Biochemist: The target is Sm protein F, with this sequence: MSSFQPINPKPFLKTLIGKQVIVRLKWNKTEYKGTLISIDNYMNLQLDKTSEVIYEDGEKKEEVIGEIFIRCNNVLFIREDKEVQNGSDSGEADVKMEDGN

The starting antibody Fv, numbered sequentially along each chain, is: VH: DVQLQQSGAELVRPGASVKLSCKASGYTDTGYSVHWVKQTPVHGLEWIGAIIVYTGVEAYSQKFKGKATKTADKSSSTAYMELRSLTSEDSAVYYCTISKRLIGPLEYWGQGTLVTVSS VL: DIVMTQSPKSMSMSVGERVTLSCKASENVGNKLSWYQQKPEQSPKLLIYGASTRFTGVPDRFTGSGSATDFTLTLSSVQAEDLADYYCGQNANGQITFGAGTKLELK

Modelled complex:
């Protein structure tokens, strides 16, 4: 029998500061891969050295875009990008962002 | 066809704020970004930042962080930029312009909005 | 910030002459370089992106070349309608910066 408790996302997000993360948006398949620099009081995300990952005609396109700001209400999930550190995909669990509704 | 319609000229006092708008039409894709560019005779063209209207993802210039705040209303396909604590150095023509990605070539430009800050 | 340096600041030309404009980046920008034309009293218009790709509707007398730090816009035969300010702009690494422009005038 498994027991699951919702994680308060703000303390967990703070553990990700300084780490490589992948942020997935709610509205499409767009992902942002970069270093989580900070979070604000509304859990908005500041990333740096960021790549924008999109899909065009089924093909993955990735482009370096630098420093960006992502409002939390647009985030589907955020996770640590262990592949950058290890050179492989670790399959770490995703952290679902709360919508505030 | 793609069109960008910007709000009209502004004459404002130092210390005030102004909110500029840029309505985009002719788009079928939600991935486009609206950029803001300042033009003065002294400094030429200066990039302020960008916002994807439908997702709210932003890029910004460090120089204008704190001066300019970008917002968007996806239901009206309108981007906004608010300039705060205005000084004479903020007097300029401000353009909105569009790129296919958050950062990329600036493909289509609005007509520009003249902001004049005078005492 | 990546500084874009354009030369010359201005030049006077006769219709039909070949014109070469220079744009140099302070850092390697790959091919993330665009050229813009601004006629008097008008907004900028995109001419070239990706260093060498013409945007829709741009006449083939406009040719972009270069990579990394050194870029060139060439007009093979200047027309009266080409009298404008020309700006380069880079979009590498999440920032956009422009050169100071080159003014092209008719003799």
């Amino acid at each position: 029998m498994s027991s699951f408790q919702p994680i308060n996302p703000k303390p967990f997000l703070k553990t990700l500061i300084g780490k490589q993360v992948i942020v997935r948006l709610k509205w499409n398949k767009t992902e942002y891969k970069g270093t989580l620099i900070s979070i604000d009081n509304y859990m908005n995300l500041q990333l740096d050295k960021t790549s924008e990952v999109i899909y065009e005609d089924g093909e993955k396109k990735e482009e370096v875009i630098g420093e960006i700001f992502i409002r939390c209400n647009n985030v589907l999930f955020i996770r640590e990008d262990k592949e950058v550190q290890n050179g492989s995909d670790s399959g770490e669990a995703d952290v679902k962002m709360e919508d505030g509704n | 066809d793609v069109q960008l319609q910007q709000s009209g000229a502004e004459l404002v006092r130092p210390g005030a704020s102004v909110k500029l708008s840029c309505k985009a039409s002719g788009y079928t894709d939600t991935g486009y970004s609206v950029h803001w560019v300042k033009q003065t005779p002294v400094h030429g063209l200066e990039w302020i930042g960008a916002i994807i209207v439908y997702t709210g993802v932003e890029a910004y210039s460090q120089k204008f962080k704190g001066k300019a705040t970008k917002t968007a209303d996806k239901s009206s396909s309108t981007a906004y930029m608010e300039l705060r604590s205005l000084t004479s150095e903020d007097s300029a023509v401000y353009y909105c312009t569009i790129s296919k990605r958050l950062i990329g070539p600036l493909e289509y430009w609005g007509q520009g909005t003249l902001v004049t800050v005078s005492s | 910030d990546i500084v874009m340096t354009q030369s010359p600041k201005s030049m006077s030309m006769s219709v039909g002459e070949r014109v070469t404009l220079s744009c140099k980046a302070s850092e390697n920008v790959g091919n993330k370089l665009s050229w813009y034309q601004q006629k008097p009293e008008q907004s900028p218009k995109l001419l070239i992106y990706g260093a060498s790709t013409r945007f829709t509707g741009v006449p083939d007398r406009f040719t972009g070349s270069g990579s990394a730090t050194d870029f060139t816009l060439t007009l093979s035969s200047v027309q009266a309608e080409d009298l404008a300010d020309y700006y380069c702009g880079q979009n590498a690494n999440g920032q956009i910066t422009f050169g100071a422009g080159t003014k092209l005038e008719l003799k």

Structural biologist: Every structure and effect here comes from comparing computed models, with nothing measured.

Biochemist: Does heavy p.Ala59Tyr strengthen predicted binding?

Structural biologist: No, predicted binding gets weaker. Heavy Ala59, in CDR-H2, only grazes target Glu67. The mutant cannot be placed reliably on the target, so the cause is uncertain. Alanine stays.

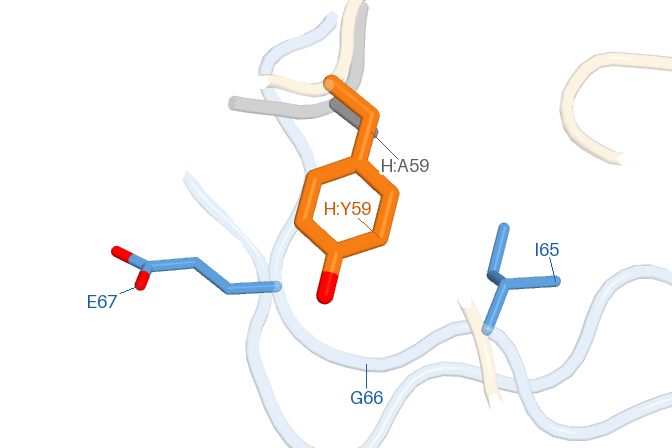
Heavy p.Ala59Tyr, with the old side chain gray, the new one orange, and target Ile65, Gly66 and Glu67 blue. In every panel, a dashed line is a polar contact in that particular model; a bond that most other predictions lack is treated as absent in the text.

Biochemist: Would you expect heavy p.Gly56Asp with heavy p.Glu58Trp to loosen the hold?

Structural biologist: No, the modelled hold tightens greatly, and both CDR-H2 mutations enter the parent sequence. Heavy Asp56 rests against target Arg71, which glycine hardly reached. Heavy Trp58 gives up glutamate's salt bridge to that arginine but keeps the backbone hydrogen bond with target Phe69, and lies against target Asn44, Phe69, Ile70 and Arg71. Heavy Tyr60 loses its hydrogen bonds to target Gln46 and Glu67. Broader packing may outweigh these losses, though this mutant cannot apportion the credit.

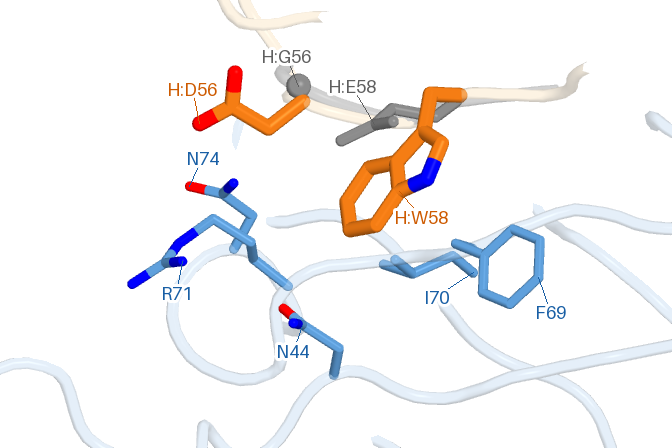
Heavy p.Gly56Asp and p.Glu58Trp with target Asn44, Phe69, Ile70 and Arg71.

Biochemist: Before I put light p.Gly94Val on the order sheet, is it predicted to hurt binding?

Structural biologist: No, it is predicted to help, and it joins the parent sequence. Glycine at this CDR-L3 position only brushes target Ile65 and Gly66. Valine packs against target Ile65 and forms a backbone-to-backbone hydrogen bond with it, perhaps because beta-branched residues favor an extended backbone. The gain comes despite heavy Val57 leaving target Leu25 and heavy Arg101 losing its hydrogen bond to the backbone of target Glu52.

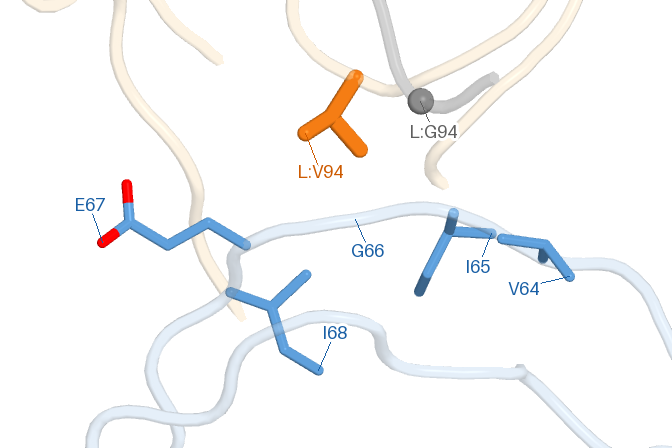
Light p.Gly94Val beside target Val64 through Ile68.

Biochemist: Does heavy p.Arg101Ile retain less predicted affinity than the parent sequence?

Structural biologist: Yes, far less in the prediction. Heavy Arg101, in CDR-H3, forms a salt bridge with target Glu52 and leans on target Ile54. Isoleucine, shorter and uncharged, scarcely reaches either, so both length and charge probably matter. Arginine stays.

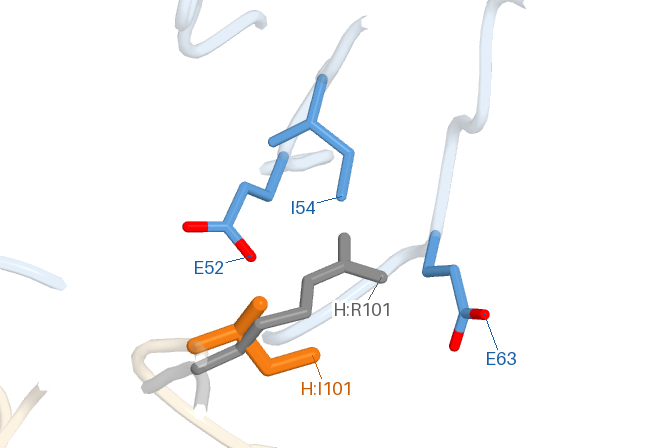
Heavy p.Arg101Ile with target Glu52, Ile54 and Glu63.

Biochemist: Would heavy p.Asp56Ala hurt the modelled grip?

Structural biologist: No, binding is expected to hold steady. In this parent sequence, heavy Asp56 makes a salt bridge with target Arg71, whereas alanine only skims target Phe69, Arg71 and Asn74. The bridge seems dispensable, but with nothing gained, aspartate remains.

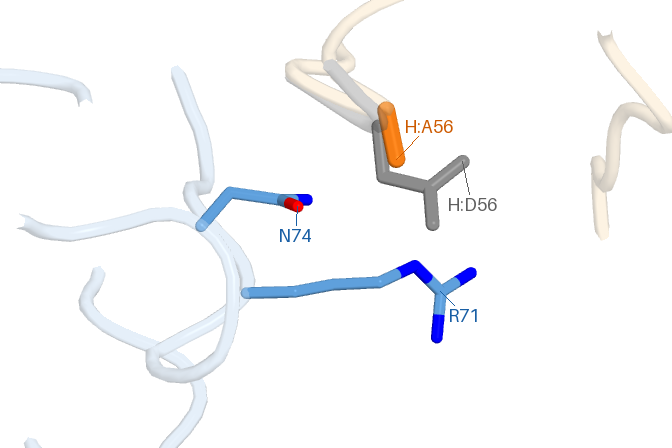
Heavy p.Asp56Ala with target Arg71 and Asn74.

Biochemist: Does heavy p.Leu102Glu strengthen the computed hold?

Structural biologist: No, computed binding gets much weaker. This CDR-H3 leucine sits against target Ile68. Glutamate contacts target Ile65 instead and brings its negative charge near target Glu52 and Glu63, which probably repel it. Heavy Arg101 also loses contact with target Ile54. Leucine is kept.

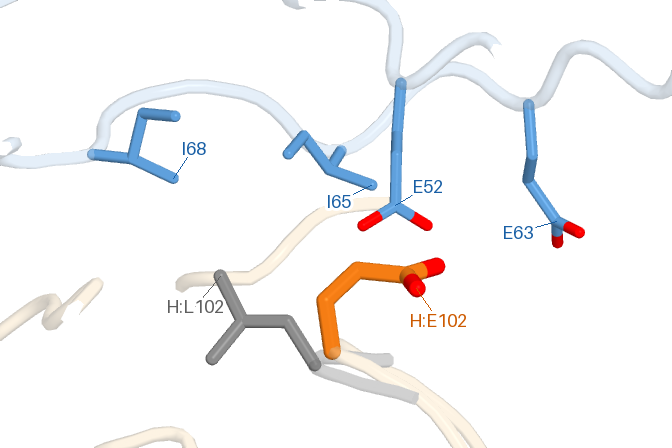
Heavy p.Leu102Glu with target Glu52, Glu63, Ile65 and Ile68.

Biochemist: Would you expect light p.Val94Tyr to loosen the hold?

Structural biologist: Yes, the predicted hold loosens sharply. Tyrosine lies against target Gly66, giving up both the packing and the backbone hydrogen bond that valine has with target Ile65. Heavy Arg101 and Leu102 pick up contacts, apparently without making up the loss. Valine stays.

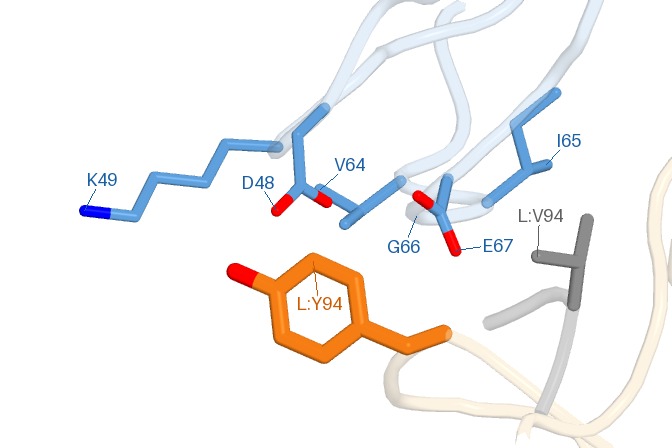
Light p.Val94Tyr near target Lys49, Ile65 and Gly66, with the old binder overlaid on the new pose.

Biochemist: Before I order heavy p.Trp58Glu, is it predicted to hurt binding?

Structural biologist: Yes, predicted binding suffers badly. Glutamate keeps the backbone hydrogen bond and packing with target Phe69 but loses tryptophan's contacts with target Asn44, Ile70 and Arg71. Heavy Tyr60 regains its hydrogen bonds while coming off target Phe69. This reversal isolates heavy Trp58, suggesting that its broad ring supplies much of the earlier pair's gain, and it is retained.

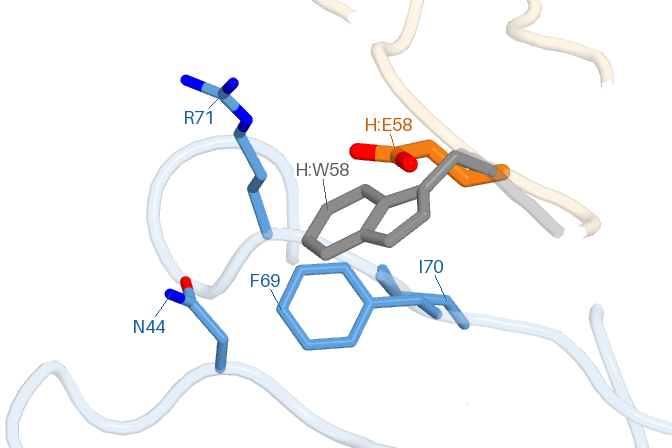
Heavy p.Trp58Glu with target Asn44, Phe69, Ile70 and Arg71.

Biochemist: Does light p.Val94Phe retain less computed affinity than the parent sequence?

Structural biologist: Yes, it is computed to retain far less. Phenylalanine touches target Ile65 and Gly66, yet valine's backbone hydrogen bond is gone. Hydrophobic contact alone seems insufficient, and a bulky ring may keep the backbones from pairing. The mutation is dropped.

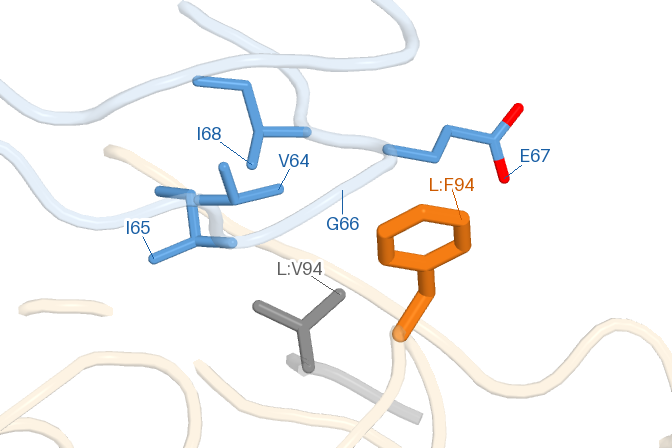
Light p.Val94Phe beside target Val64 through Ile68.

Biochemist: Would heavy p.Glu107Arg together with light p.Val94Tyr hurt the modelled grip?

Structural biologist: Yes, modelled binding weakens greatly, and neither is kept. Heavy position 107, in CDR-H3, makes no consistent target contact with either side chain. Light Tyr94 meets target Lys49 and Gly66 and again loses the backbone bond to target Ile65. Tyrosine alone is already very costly, so the arginine's own effect is unclear.

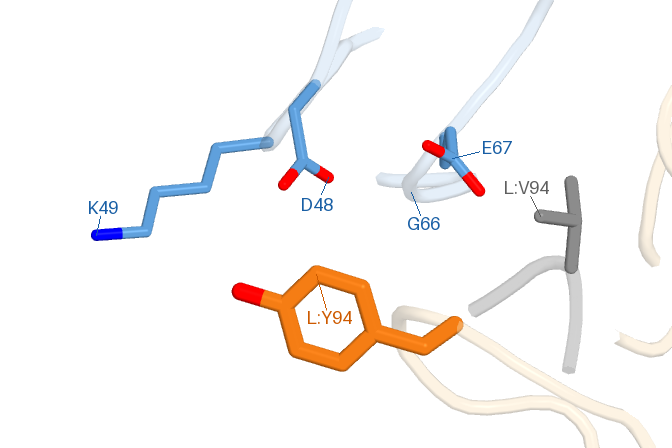
Light p.Val94Tyr near target Asp48, Lys49, Gly66 and Glu67, with the old binder overlaid on the new pose.

Biochemist: Does heavy p.Ile103Val strengthen predicted binding?

Structural biologist: Yes, predicted binding strengthens, and this mutant becomes the parent sequence. Isoleucine at this CDR-H3 position contacts target Ile65, and valine keeps that contact while adding target Glu63. The smaller side chain may let the loop settle more comfortably against the strand.

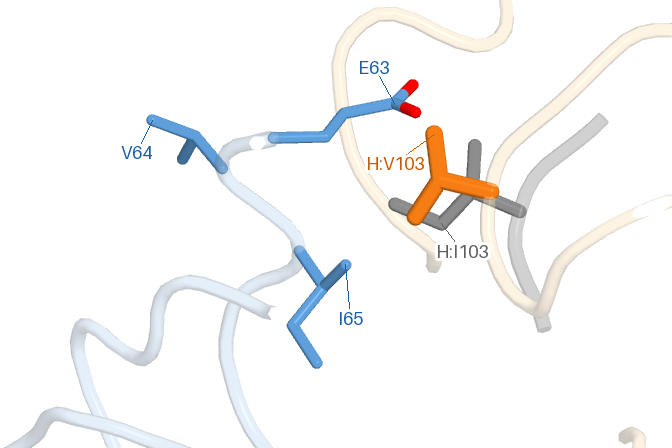
Heavy p.Ile103Val with target Glu63, Val64 and Ile65.

Biochemist: Would you expect heavy p.Ala59Tyr to loosen this parent sequence's hold?

Structural biologist: Yes, the modelled hold becomes far looser, so alanine stays. Where alanine hardly meets target Glu67, tyrosine presses against target Ile68, and heavy Leu102 gains contact with target Ile65. These added contacts do not explain the loss, though the position may have little room for a ring.

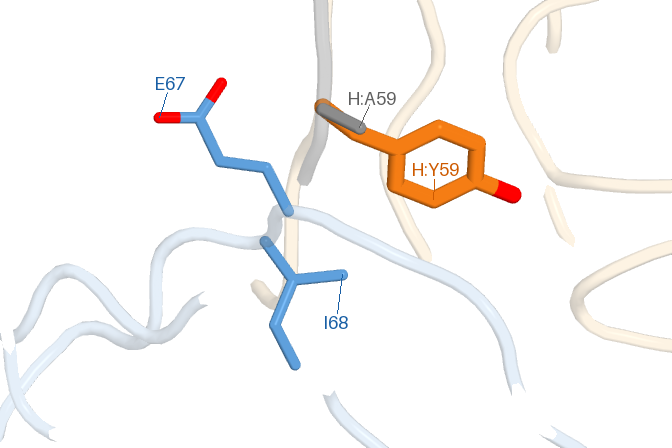
Heavy p.Ala59Tyr with target Glu67 and Ile68.

Biochemist: Before light p.Asn93Asp goes on the order sheet, is it predicted to hurt binding?

Structural biologist: No, it is predicted to be essentially neutral. Both side chains at this CDR-L3 position rest against target Ile65, and their similar shape seems to matter more than charge. The parent sequence keeps asparagine.

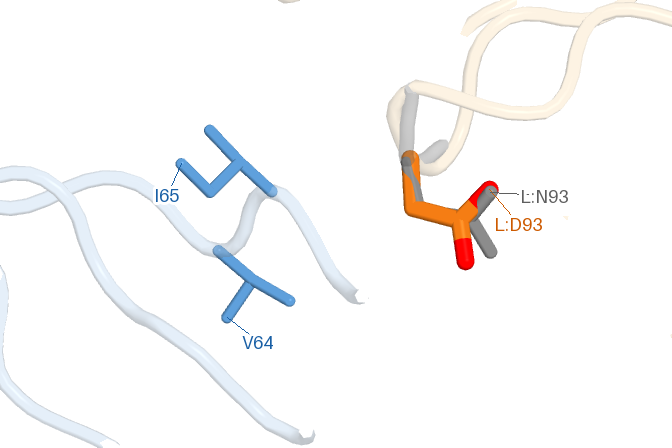
Light p.Asn93Asp with target Val64 and Ile65.

Biochemist: Does heavy p.Tyr54Asp retain less predicted affinity than the parent sequence?

Structural biologist: No, predicted affinity is about the same. This CDR-H2 tyrosine only grazes target Trp27, and aspartate makes no lasting contact, so there is probably little to lose. Tyrosine remains.

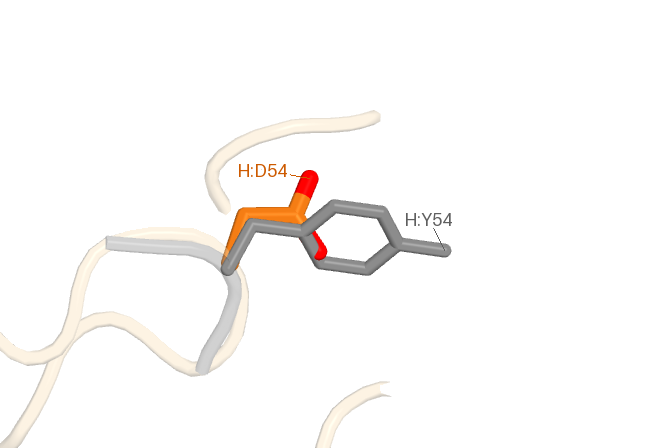
Heavy p.Tyr54Asp, with no target residue close enough to draw.

Biochemist: Would heavy p.Val103Ile with light p.Asn93Val hurt the modelled grip?

Structural biologist: Yes, modelled binding weakens, and neither is carried forward. Heavy Ile103 touches target Glu63 and Ile65 just as valine does, so the contacts alone do not explain the earlier preference for valine. Light Val93 largely loses asparagine's contact with target Ile65. Elsewhere, heavy Tyr54 gains packing against target Trp27, and light Lys32 gains a salt bridge to target Glu63. Undoing heavy Val103 could account for the decline, leaving the effect of light Val93 unresolved.

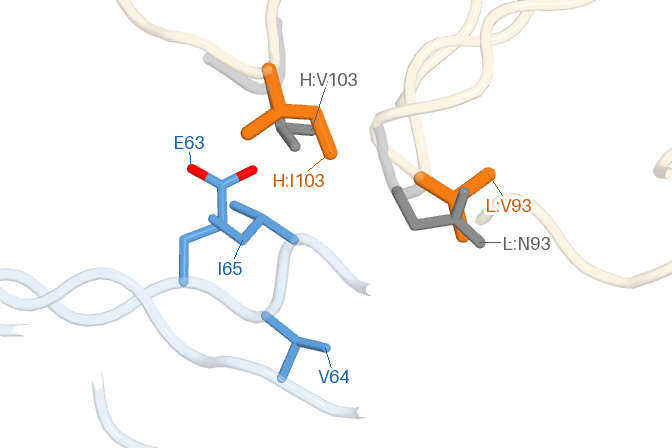
Heavy p.Val103Ile and light p.Asn93Val with target Glu63, Val64 and Ile65.

Biochemist: Does heavy p.Leu102Asn strengthen the computed hold?

Structural biologist: No, computed binding gets weaker, and leucine stays. In this parent sequence it only brushes target Ile65 and Ile68. Asparagine adds a hydrogen bond to target Glu52, but heavy Arg101 comes off target Ile54, as it does with glutamate here. Leucine may help position its neighbor in a way these polar replacements do not.

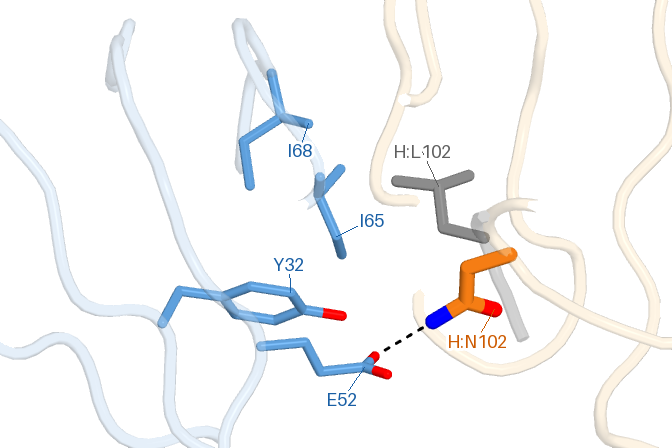
Heavy p.Leu102Asn with target Tyr32, Glu52, Ile65 and Ile68.

Biochemist: Which design comes out best overall?

Structural biologist: The one carrying heavy p.Gly56Asp, p.Glu58Trp and p.Ile103Val with light p.Gly94Val. It is predicted to bind far better than the start, and its interface is modelled with confidence. Its sequence is: VH: DVQLQQSGAELVRPGASVKLSCKASGYTDTGYSVHWVKQTPVHGLEWIGAIIVYTDVWAYSQKFKGKATKTADKSSSTAYMELRSLTSEDSAVYYCTISKRLVGPLEYWGQGTLVTVSS VL: DIVMTQSPKSMSMSVGERVTLSCKASENVGNKLSWYQQKPEQSPKLLIYGASTRFTGVPDRFTGSGSATDFTLTLSSVQAEDLADYYCGQNANVQITFGAGTKLELK

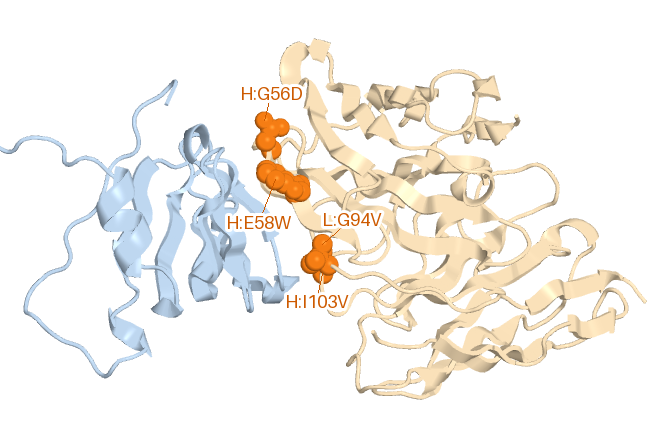
The final complex, with the target pale blue, the binder pale orange and side chains that differ from the start as orange spheres.

Biochemist: What does this target want from a binder?

Structural biologist: The predictions favor backbone pairing with its strands at two places, each supported by packing: a broad aromatic, heavy Trp58, at target Phe69, and a compact branched residue, light Val94, at target Ile65. In CDR-H3 they favor long, positive Arg101 near target Glu52 and Glu63, followed by nonpolar heavy Leu102 and small heavy Val103. Heavy Thr55, Val57 and Tyr60 also line the interface, though no mutant tests them.

Heavy positions 54 and 56 and light position 93 each tolerate a change of charge. The predictions disfavor aromatic rings at light 94, tyrosine at heavy 59, loss of heavy Trp58 or Arg101, and polar residues at heavy 102, especially an acidic one beside the target's glutamates.